The target is a gamma-glutamylcyclotransferase AIG2-like domain-containing protein from an Acidimicrobiaceae bacterium.

Target sequence: MEALAVYGTLAPGEKNHWVLSRIGGEWCTGTVRGYTFEITWGAAEGYEGFVADESGGLVQVAVLRSSQLANRWREIDDFEGAGYERRSVDVTLGSGAVVAAQIYVALTDS

Starting minibinder sequence: GPLPAERLRVIKFQLKTKKGKTIELVALALKNKSKTAKATIEKSGKVSNENKEGLHLKSQTPELPATAKFEIKVSKKGTVTAKEIQ

Co-folded model of the target and the binder:
């Protein structure tokens, strides 16, 4: 069972959710520590970036838990493109449970 | 997403007001670009800056006694300098 956390246009009800909507699984909500920011440059203007940081604030995410994700990572990575990388983070769900999930982050120097 | 493959620096730094209050900030700055911005840090800790392109600021100090304004410079190497302005 794998998990994907999303904070931007891939989330349910957002404009690019169609990328994920055919992946069977269970959606829930949660939080992750870090910072979102609105991208104000290039073709990505109007999209959001995320930087993971344990000292950061709580960022709301939608979480897809699905056994089908294992076969879809390349497709999702290709959609996100070279400006994001996929990393594991701990997500705190509404229940209080903590689950590991993949999340797309902006590139940083670490 | 269409985010370009440019890297961000995550720079944690402190400012002091003229009254001696320390404000903890995080800058998210495009790597290898220098930026100067005028930033307003509100009593709530909310930060806004006039020149947002390639530089984003977040406060980690939850409250200030008054709104403060700074001129903040981030070098290509990620060095931050700042001074409080009127």
């Amino acid at each position: 069972m794998e998990a994907l956390a999303v904070y931007g246009t891939l989330a349910p009800g957002e404009k690019n959710h169609w990328v994920l909507s055919r992946i069977g699984g269970e959606w829930c909500t949660g939080t992750v520590r870090g910072y979102t920011f609105e991208i104000t440059w290039g073709a990505a203007e109007g999209y959001e970036g995320f930087v993971a940081d344990e000292s950061g604030g709580l960022v709301q995410v939608a979480v897809l838990r699905s056994s089908q994700l294992a076969n879809r990572w390349r497709e999702i990575d290709d959609f996100e493109g070279a400006g994001y990388e996929r990393r594991s983070v701990d997500v705190t769900l509404g229940s209080g449970a903590v689950v590991a999930a993949q999340i797309y982050v902006a590139l940083t120097d670490s | 997403g269409p985010l370009p493959a440019e890297r961000l620096r995550v720079i944690k730094f402190q400012l002091k007001t003229k009254k001696g209050k320390t404000i903890e900030l995080v800058a998210l700055a495009l790597k290898n670009k220098s930026k100067t911005a005028k930033a307003t840090i509100e009593k709530s800790g909310k930060v806004s800056n006039e020149n947002k392109e390639g530089l984003h600021l977040k406060s980690q100090t939850p409250e200030l006694p008054a709104t403060a304004k700074f001129e903040i410079k981030v070098s290509k190497k990620g060095t931050v300098t700042a001074k409080e302005i009127q």

All structures and effects on binding described here were computed, and none was measured.

When introduced into the starting binder, R7S/L28Y was predicted to impair binding. Binder R7 had hydrogen-bonded to the backbone of target T108, and L28 had rested against target Y35 and F37. The candidate could not be placed reliably, so either the shorter serine or the bulkier tyrosine could have been responsible.

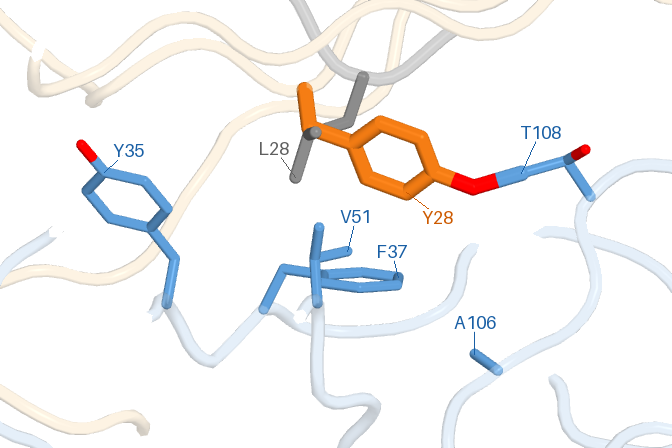
L28Y near target Y35, F37 and V51, with the old side chain gray, the new one orange and target residues blue. The close-ups each come from a single predicted structure, whose polar contacts are dashed; only those that persist from model to model count as bonds in the text.

Next came L3I/L28Y, and predicted affinity worsened. Binder L3, in the N-terminal loop, had nestled among target I39, A44, G83, Y84 and A106. Again no dependable complex emerged. The shared tyrosine was the natural suspect, though it was never tried alone.

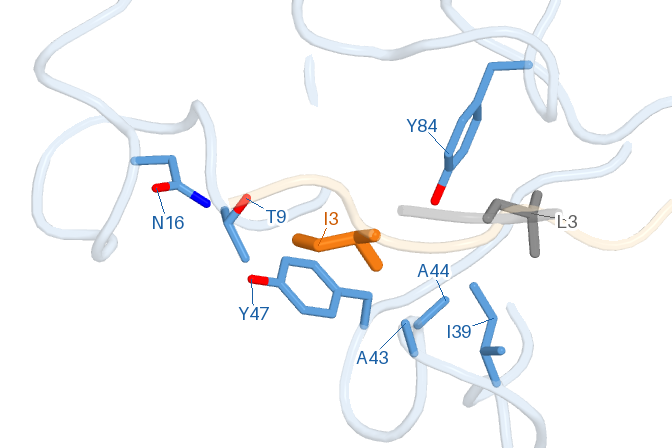
L3I laid onto the earlier design's pose, near target I39, A44 and Y84.

With L8I/K31E, the modelled complex seemed about as tightly bound, and the starting design stayed. In the binder's first strand, I8 still met target W41 and the L107 backbone but lost F37 and the backbone bond to D109. E31 replaced a salt bridge to target D109 with a like charge. The contacts do not explain why this cost so little.

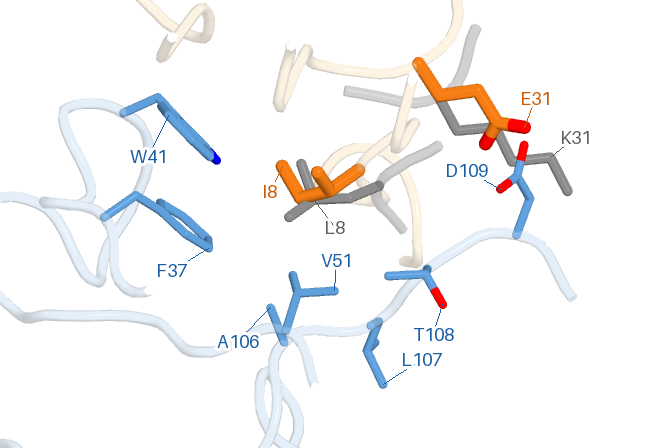
L8I/K31E with target F37, W41, L107 and D109.

K58Y improved predicted binding and became the best design so far. Like the lysine, the tyrosine in the binder's fifth strand lay against target Y35 and hydrogen-bonded to the T36 backbone. An aromatic ring probably made a broader, more rigid partner for Y35, even as the binder's N-terminus lost some contacts.

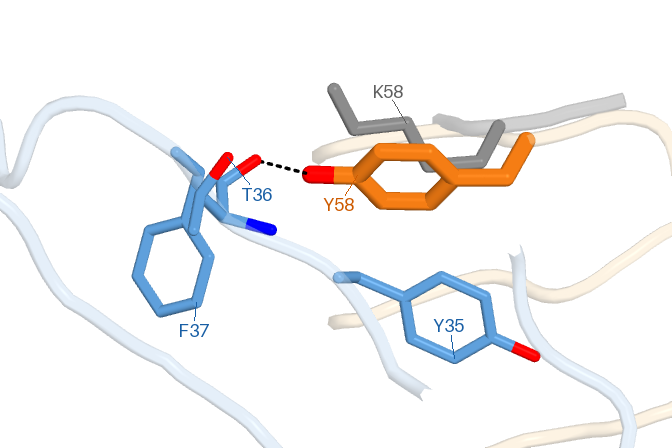
K58Y with target Y35, T36 and F37.

Then came L30I, which lowered predicted affinity and was dropped. Binder L30, in the second strand, had leaned on target W41, and the isoleucine version had no reliable placement. Branching nearer the backbone may have left it poorly shaped to reach the indole.

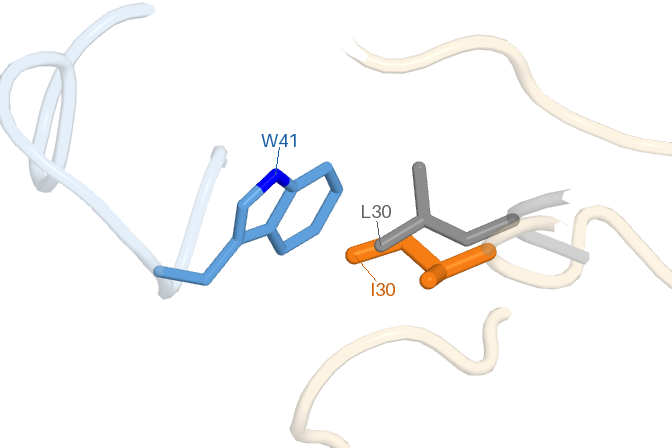
L30I beside target W41.

With H56W, the modelled complex seemed tighter, and the mutation was kept. The histidine in the fifth strand had touched target F37 and W41. In a shifted pose, the tryptophan met F37 and I39 and hydrogen-bonded to the E38 backbone, plausibly because an indole offers both a broad nonpolar face and a donor. Binder L3 also gained contact with target G83 and Y84, while L8 lost W41.

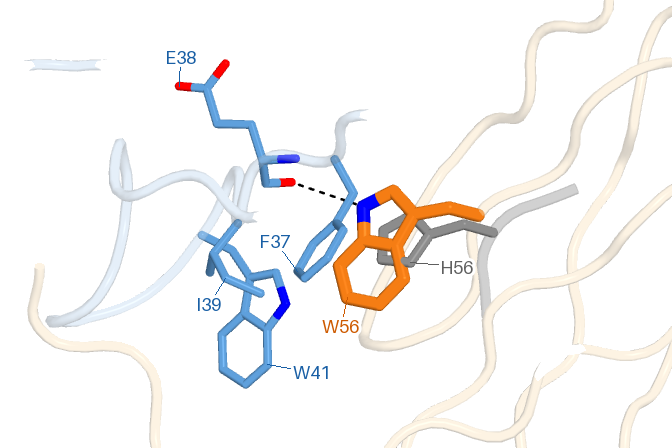
H56W with target F37, E38, I39 and W41.

Introducing L3F/Y58A was predicted to impair binding severely. The pair put a rigid ring where binder L3 had fitted against target F37, G83 and Y84, and removed the tyrosine beside target Y35. No trustworthy pose remained to show which mattered more.

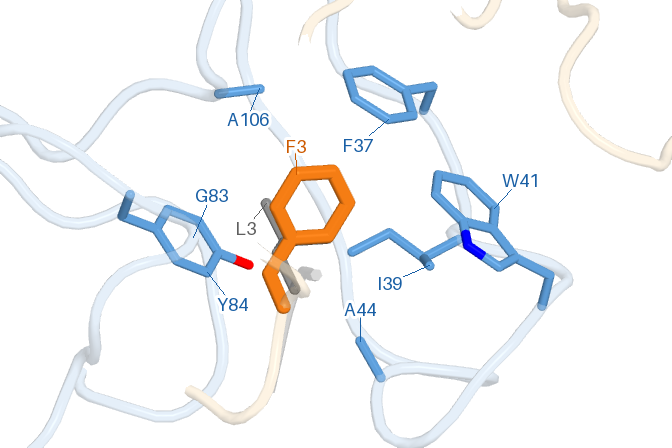
L3F near target F37, I39, G83 and Y84.

L3M followed, and predicted affinity held steady. Methionine preserved the leucine's contacts with target F37, G83 and Y84 and also reached I39. The site seemed to accept a flexible hydrophobic chain, but the best design so far retained leucine.

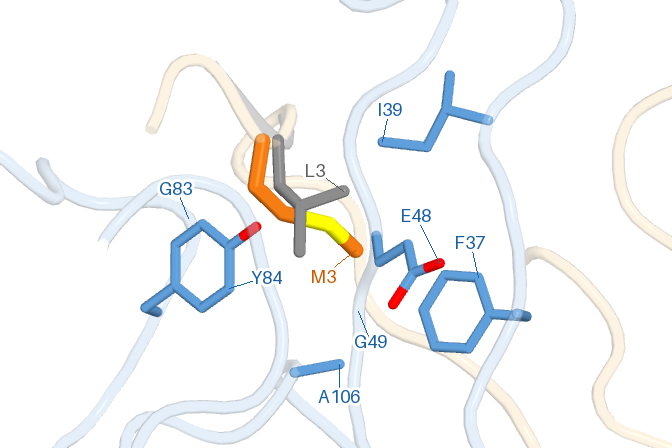
L3M with target F37, I39, G83 and Y84.

With A5S, the modelled complex seemed just as tightly bound, so nothing was carried forward. Binder A5 had sat against target A82, whereas serine only grazed A82, G83 and L107. This loop contact apparently contributed little.

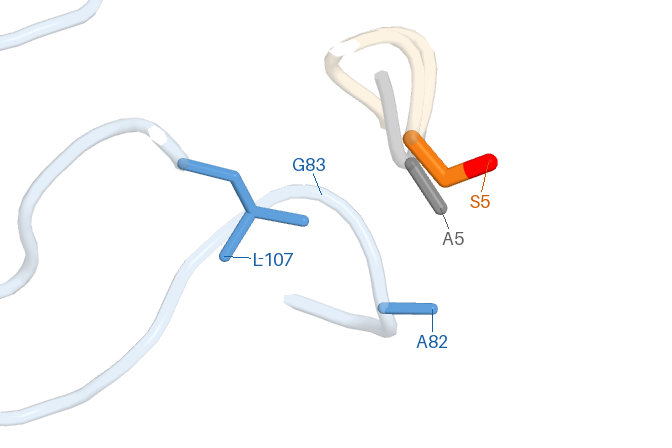
A5S with target A82, G83 and L107.

A5S/L8I improved predicted binding, and both mutations were kept. Serine again just brushed the target, while I8 preserved the leucine's contact with target F37 and its backbone bonds to L107 and D109. Binder L3 gained target G49. Since A5S alone had been neutral, isoleucine, which favors strands, may have steadied the backbone pairing, either by itself or together with the serine.

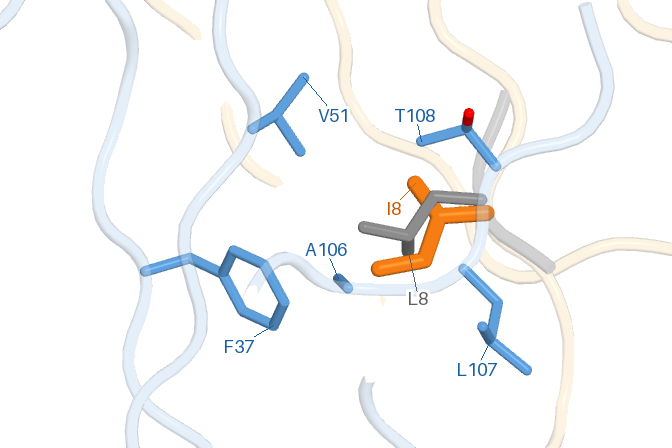
L8I with target F37, V51, L107 and D109's neighbor T108.

Next was R7Q, and predicted affinity fell sharply. Binder R7 had lain along target L107 and D109 and hydrogen-bonded to the T108 backbone. Glutamine retained only L107, and binder V10 lost T108 too. Arginine's reach and positive charge probably suited this acidic end of the target, consistent with the earlier loss in the candidate carrying R7S.

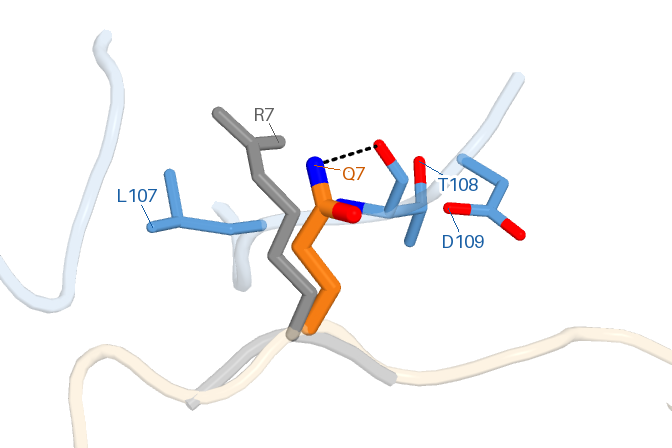
R7Q with target L107, T108 and D109.

With L3W/Y58Q, the modelled complex seemed far looser, and its arrangement was uncertain. Binder L3 had been surrounded by target F37, I39, G49, G83, Y84 and A106, where tryptophan may have been too large. But Y58 lost its ring at the same time, so the blame could not be divided.

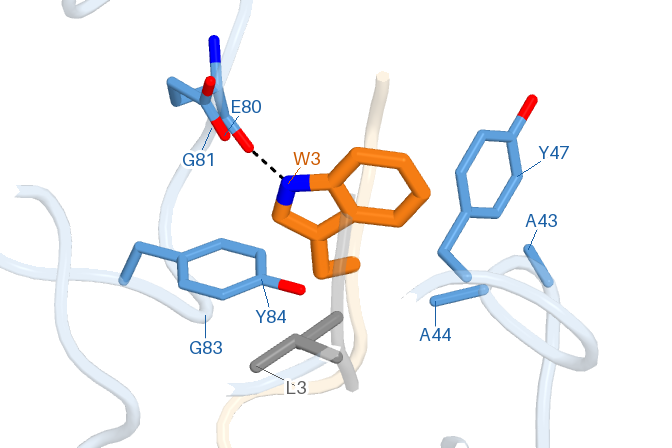
L3W near target A43, A44, Y47 and Y84.

Introducing L3M/L30F strengthened predicted binding, and the pair was carried forward. Binder L30 had by now only skimmed target W41, whereas phenylalanine engaged both W41 and I39. M3 kept target I39, G83 and Y84 but traded F37, G49 and A106 for Y47 and E48. The earlier neutral result for L3M pointed toward the longer reach of F30, although that mutation was never isolated.

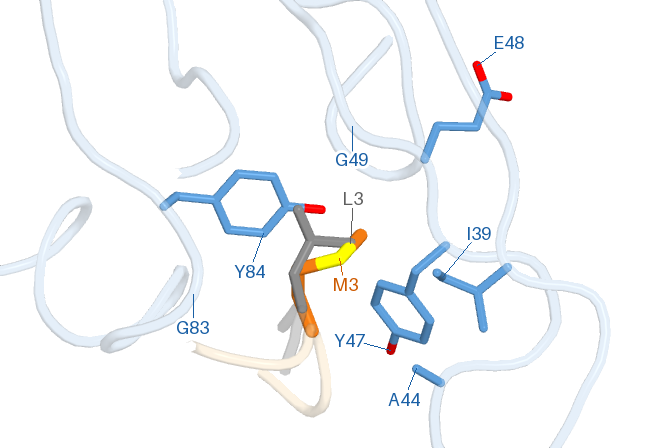
L3M with target I39, Y47, E48, G83 and Y84.

Then came E53R, which reduced predicted affinity and was set aside. Both glutamate and arginine in this binder loop lay against target W41, so the contacts offered no explanation.

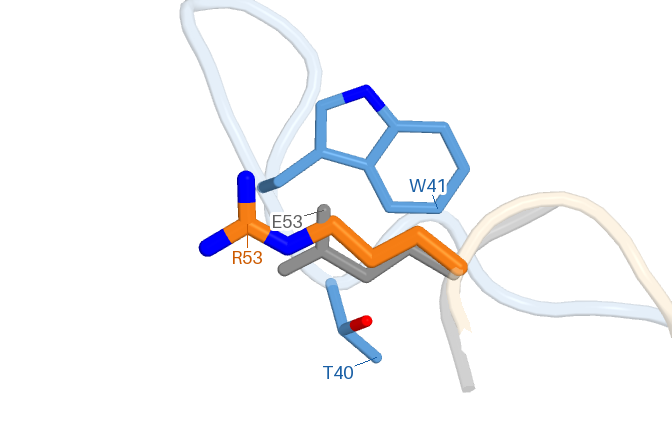
E53R with target T40 and W41.

With L28F, the modelled complex seemed much more loosely bound. Binder L28 had fitted against target F37 and V51, and the phenylalanine version yielded no credible pose. Together with both L28Y candidates, this suggested too little room for an aromatic ring.

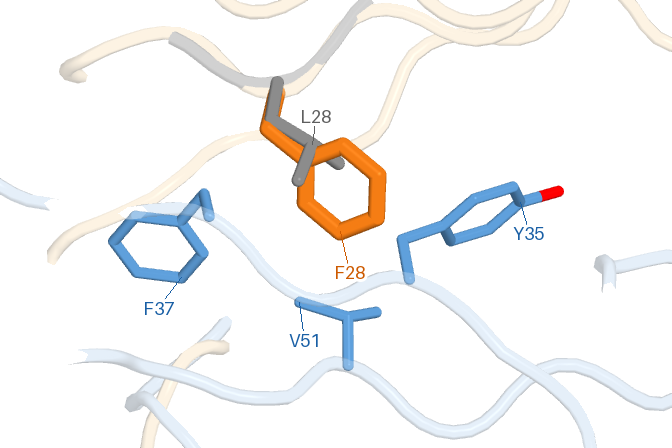
L28F laid onto the earlier design's pose, near target Y35, F37 and V51.

P2L was predicted to impair binding and was not kept. Leucine met the same target residues as proline, A43, A44 and Y47, though binder S5 lost target A82. Proline's ring may have mattered by holding the N-terminal loop in shape.

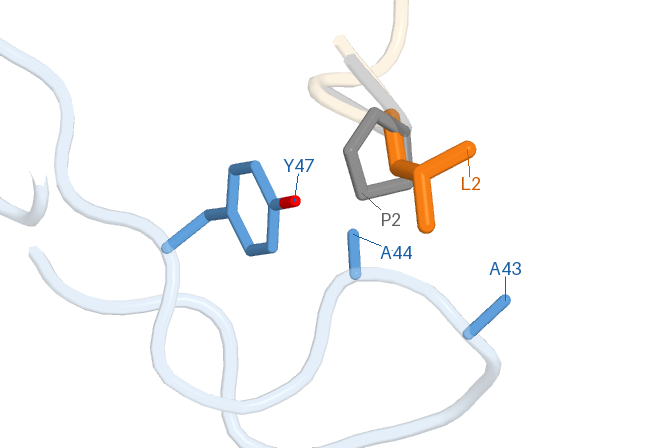
P2L with target A43, A44 and Y47.

S5K/W56K followed, and predicted affinity dropped steeply. K5 still touched target A82, but K56 only grazed F37, giving up I39, W41 and the bond to the E38 backbone. Binder M3 also lost target Y47 and E48, and R9 its salt bridge to target D109. Removing the indole seemed the likelier cause, though S5K may have contributed.

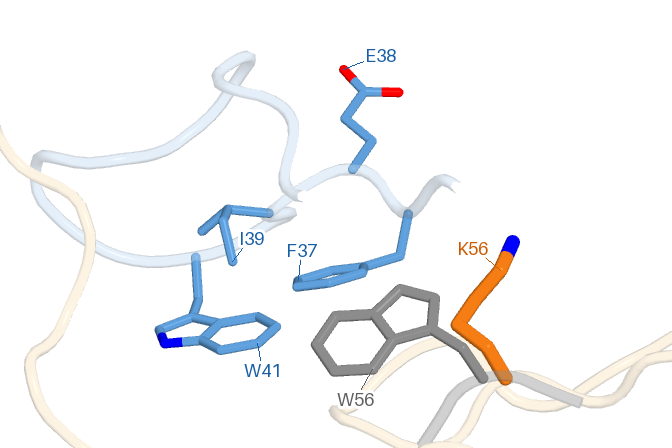
W56K with target F37, E38, I39 and W41.

With P2M, the modelled complex seemed looser, and proline stayed. Methionine made only glancing contact with target A43, A44 and Y47. As with leucine, a more flexible residue apparently could not stand in for the compact ring.

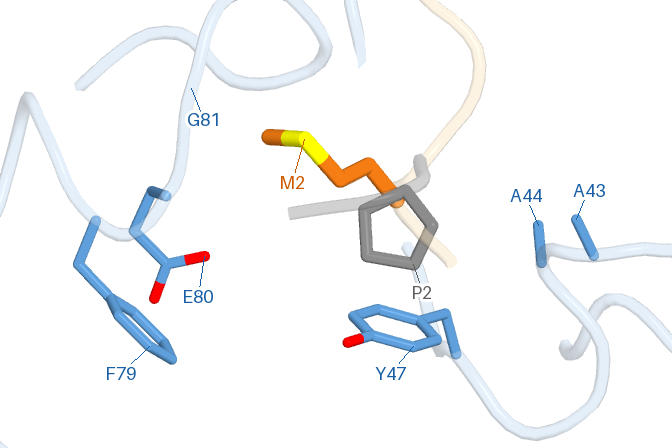
P2M with target A43, A44 and Y47.

Introducing V26F was predicted to impair binding greatly. Binder V26, in the second strand, had rested on target Y35, and no reliable complex formed in the model with phenylalanine. The ring may have crowded Y35, which binder Y58 and Q60 also contacted.

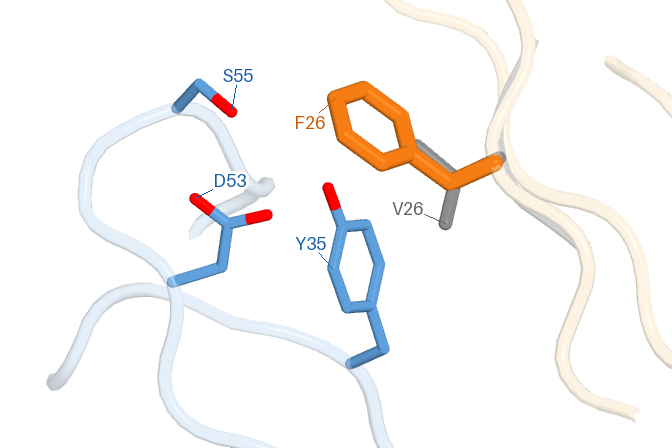
V26F laid onto the earlier design's pose, near target Y35, D53 and S55.

The best design overall carried L3M/A5S/L8I/L30F/H56W/K58Y. It was predicted to bind far better than the starting design, with a confidently modelled interface.

Final sequence: GPMPSERIRVIKFQLKTKKGKTIELVALAFKNKSKTAKATIEKSGKVSNENKEGLWLYSQTPELPATAKFEIKVSKKGTVTAKEIQ

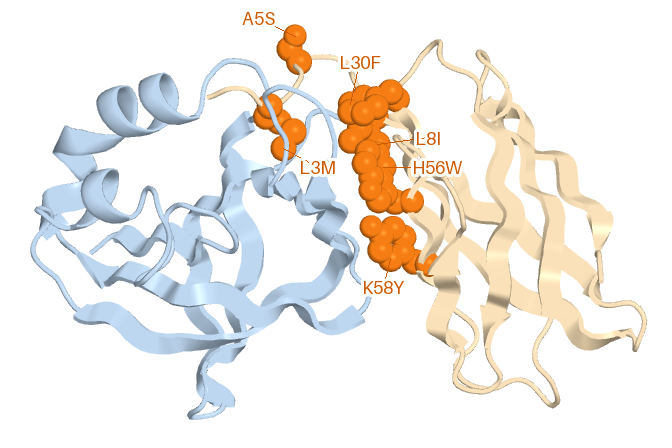
The whole final complex, with the target pale blue, the binder pale orange and side chains that differ from the start as orange spheres.

For this target, the predictions favored covering the hydrophobic surface formed by its Y35, F37, I39 and W41. That meant aromatics at particular binder positions: tryptophan at 56, tyrosine at 58 and probably phenylalanine rather than isoleucine at 30. Positions 26 and 28 did best as valine and leucine, and every candidate with a ring there fared worse.

The predictions also favored proline at binder position 2 and leucine or methionine at 3, against target I39, G83 and Y84. Aromatics at 3 were doubtful, having been tried only alongside the loss of Y58. Position 5 accepted alanine or serine. Isoleucine suited position 8, whose backbone paired with target L107 and D109, and position 7 called for arginine. Binder R9, K31 and K12 formed salt bridges to target D109 and D53, although the candidate reversing the charge at 31 was tolerated. The changes to avoid were shortening R7, replacing P2 or W56 with a flexible chain, putting arginine at binder position 53, and adding aromatic bulk at 26 or 28.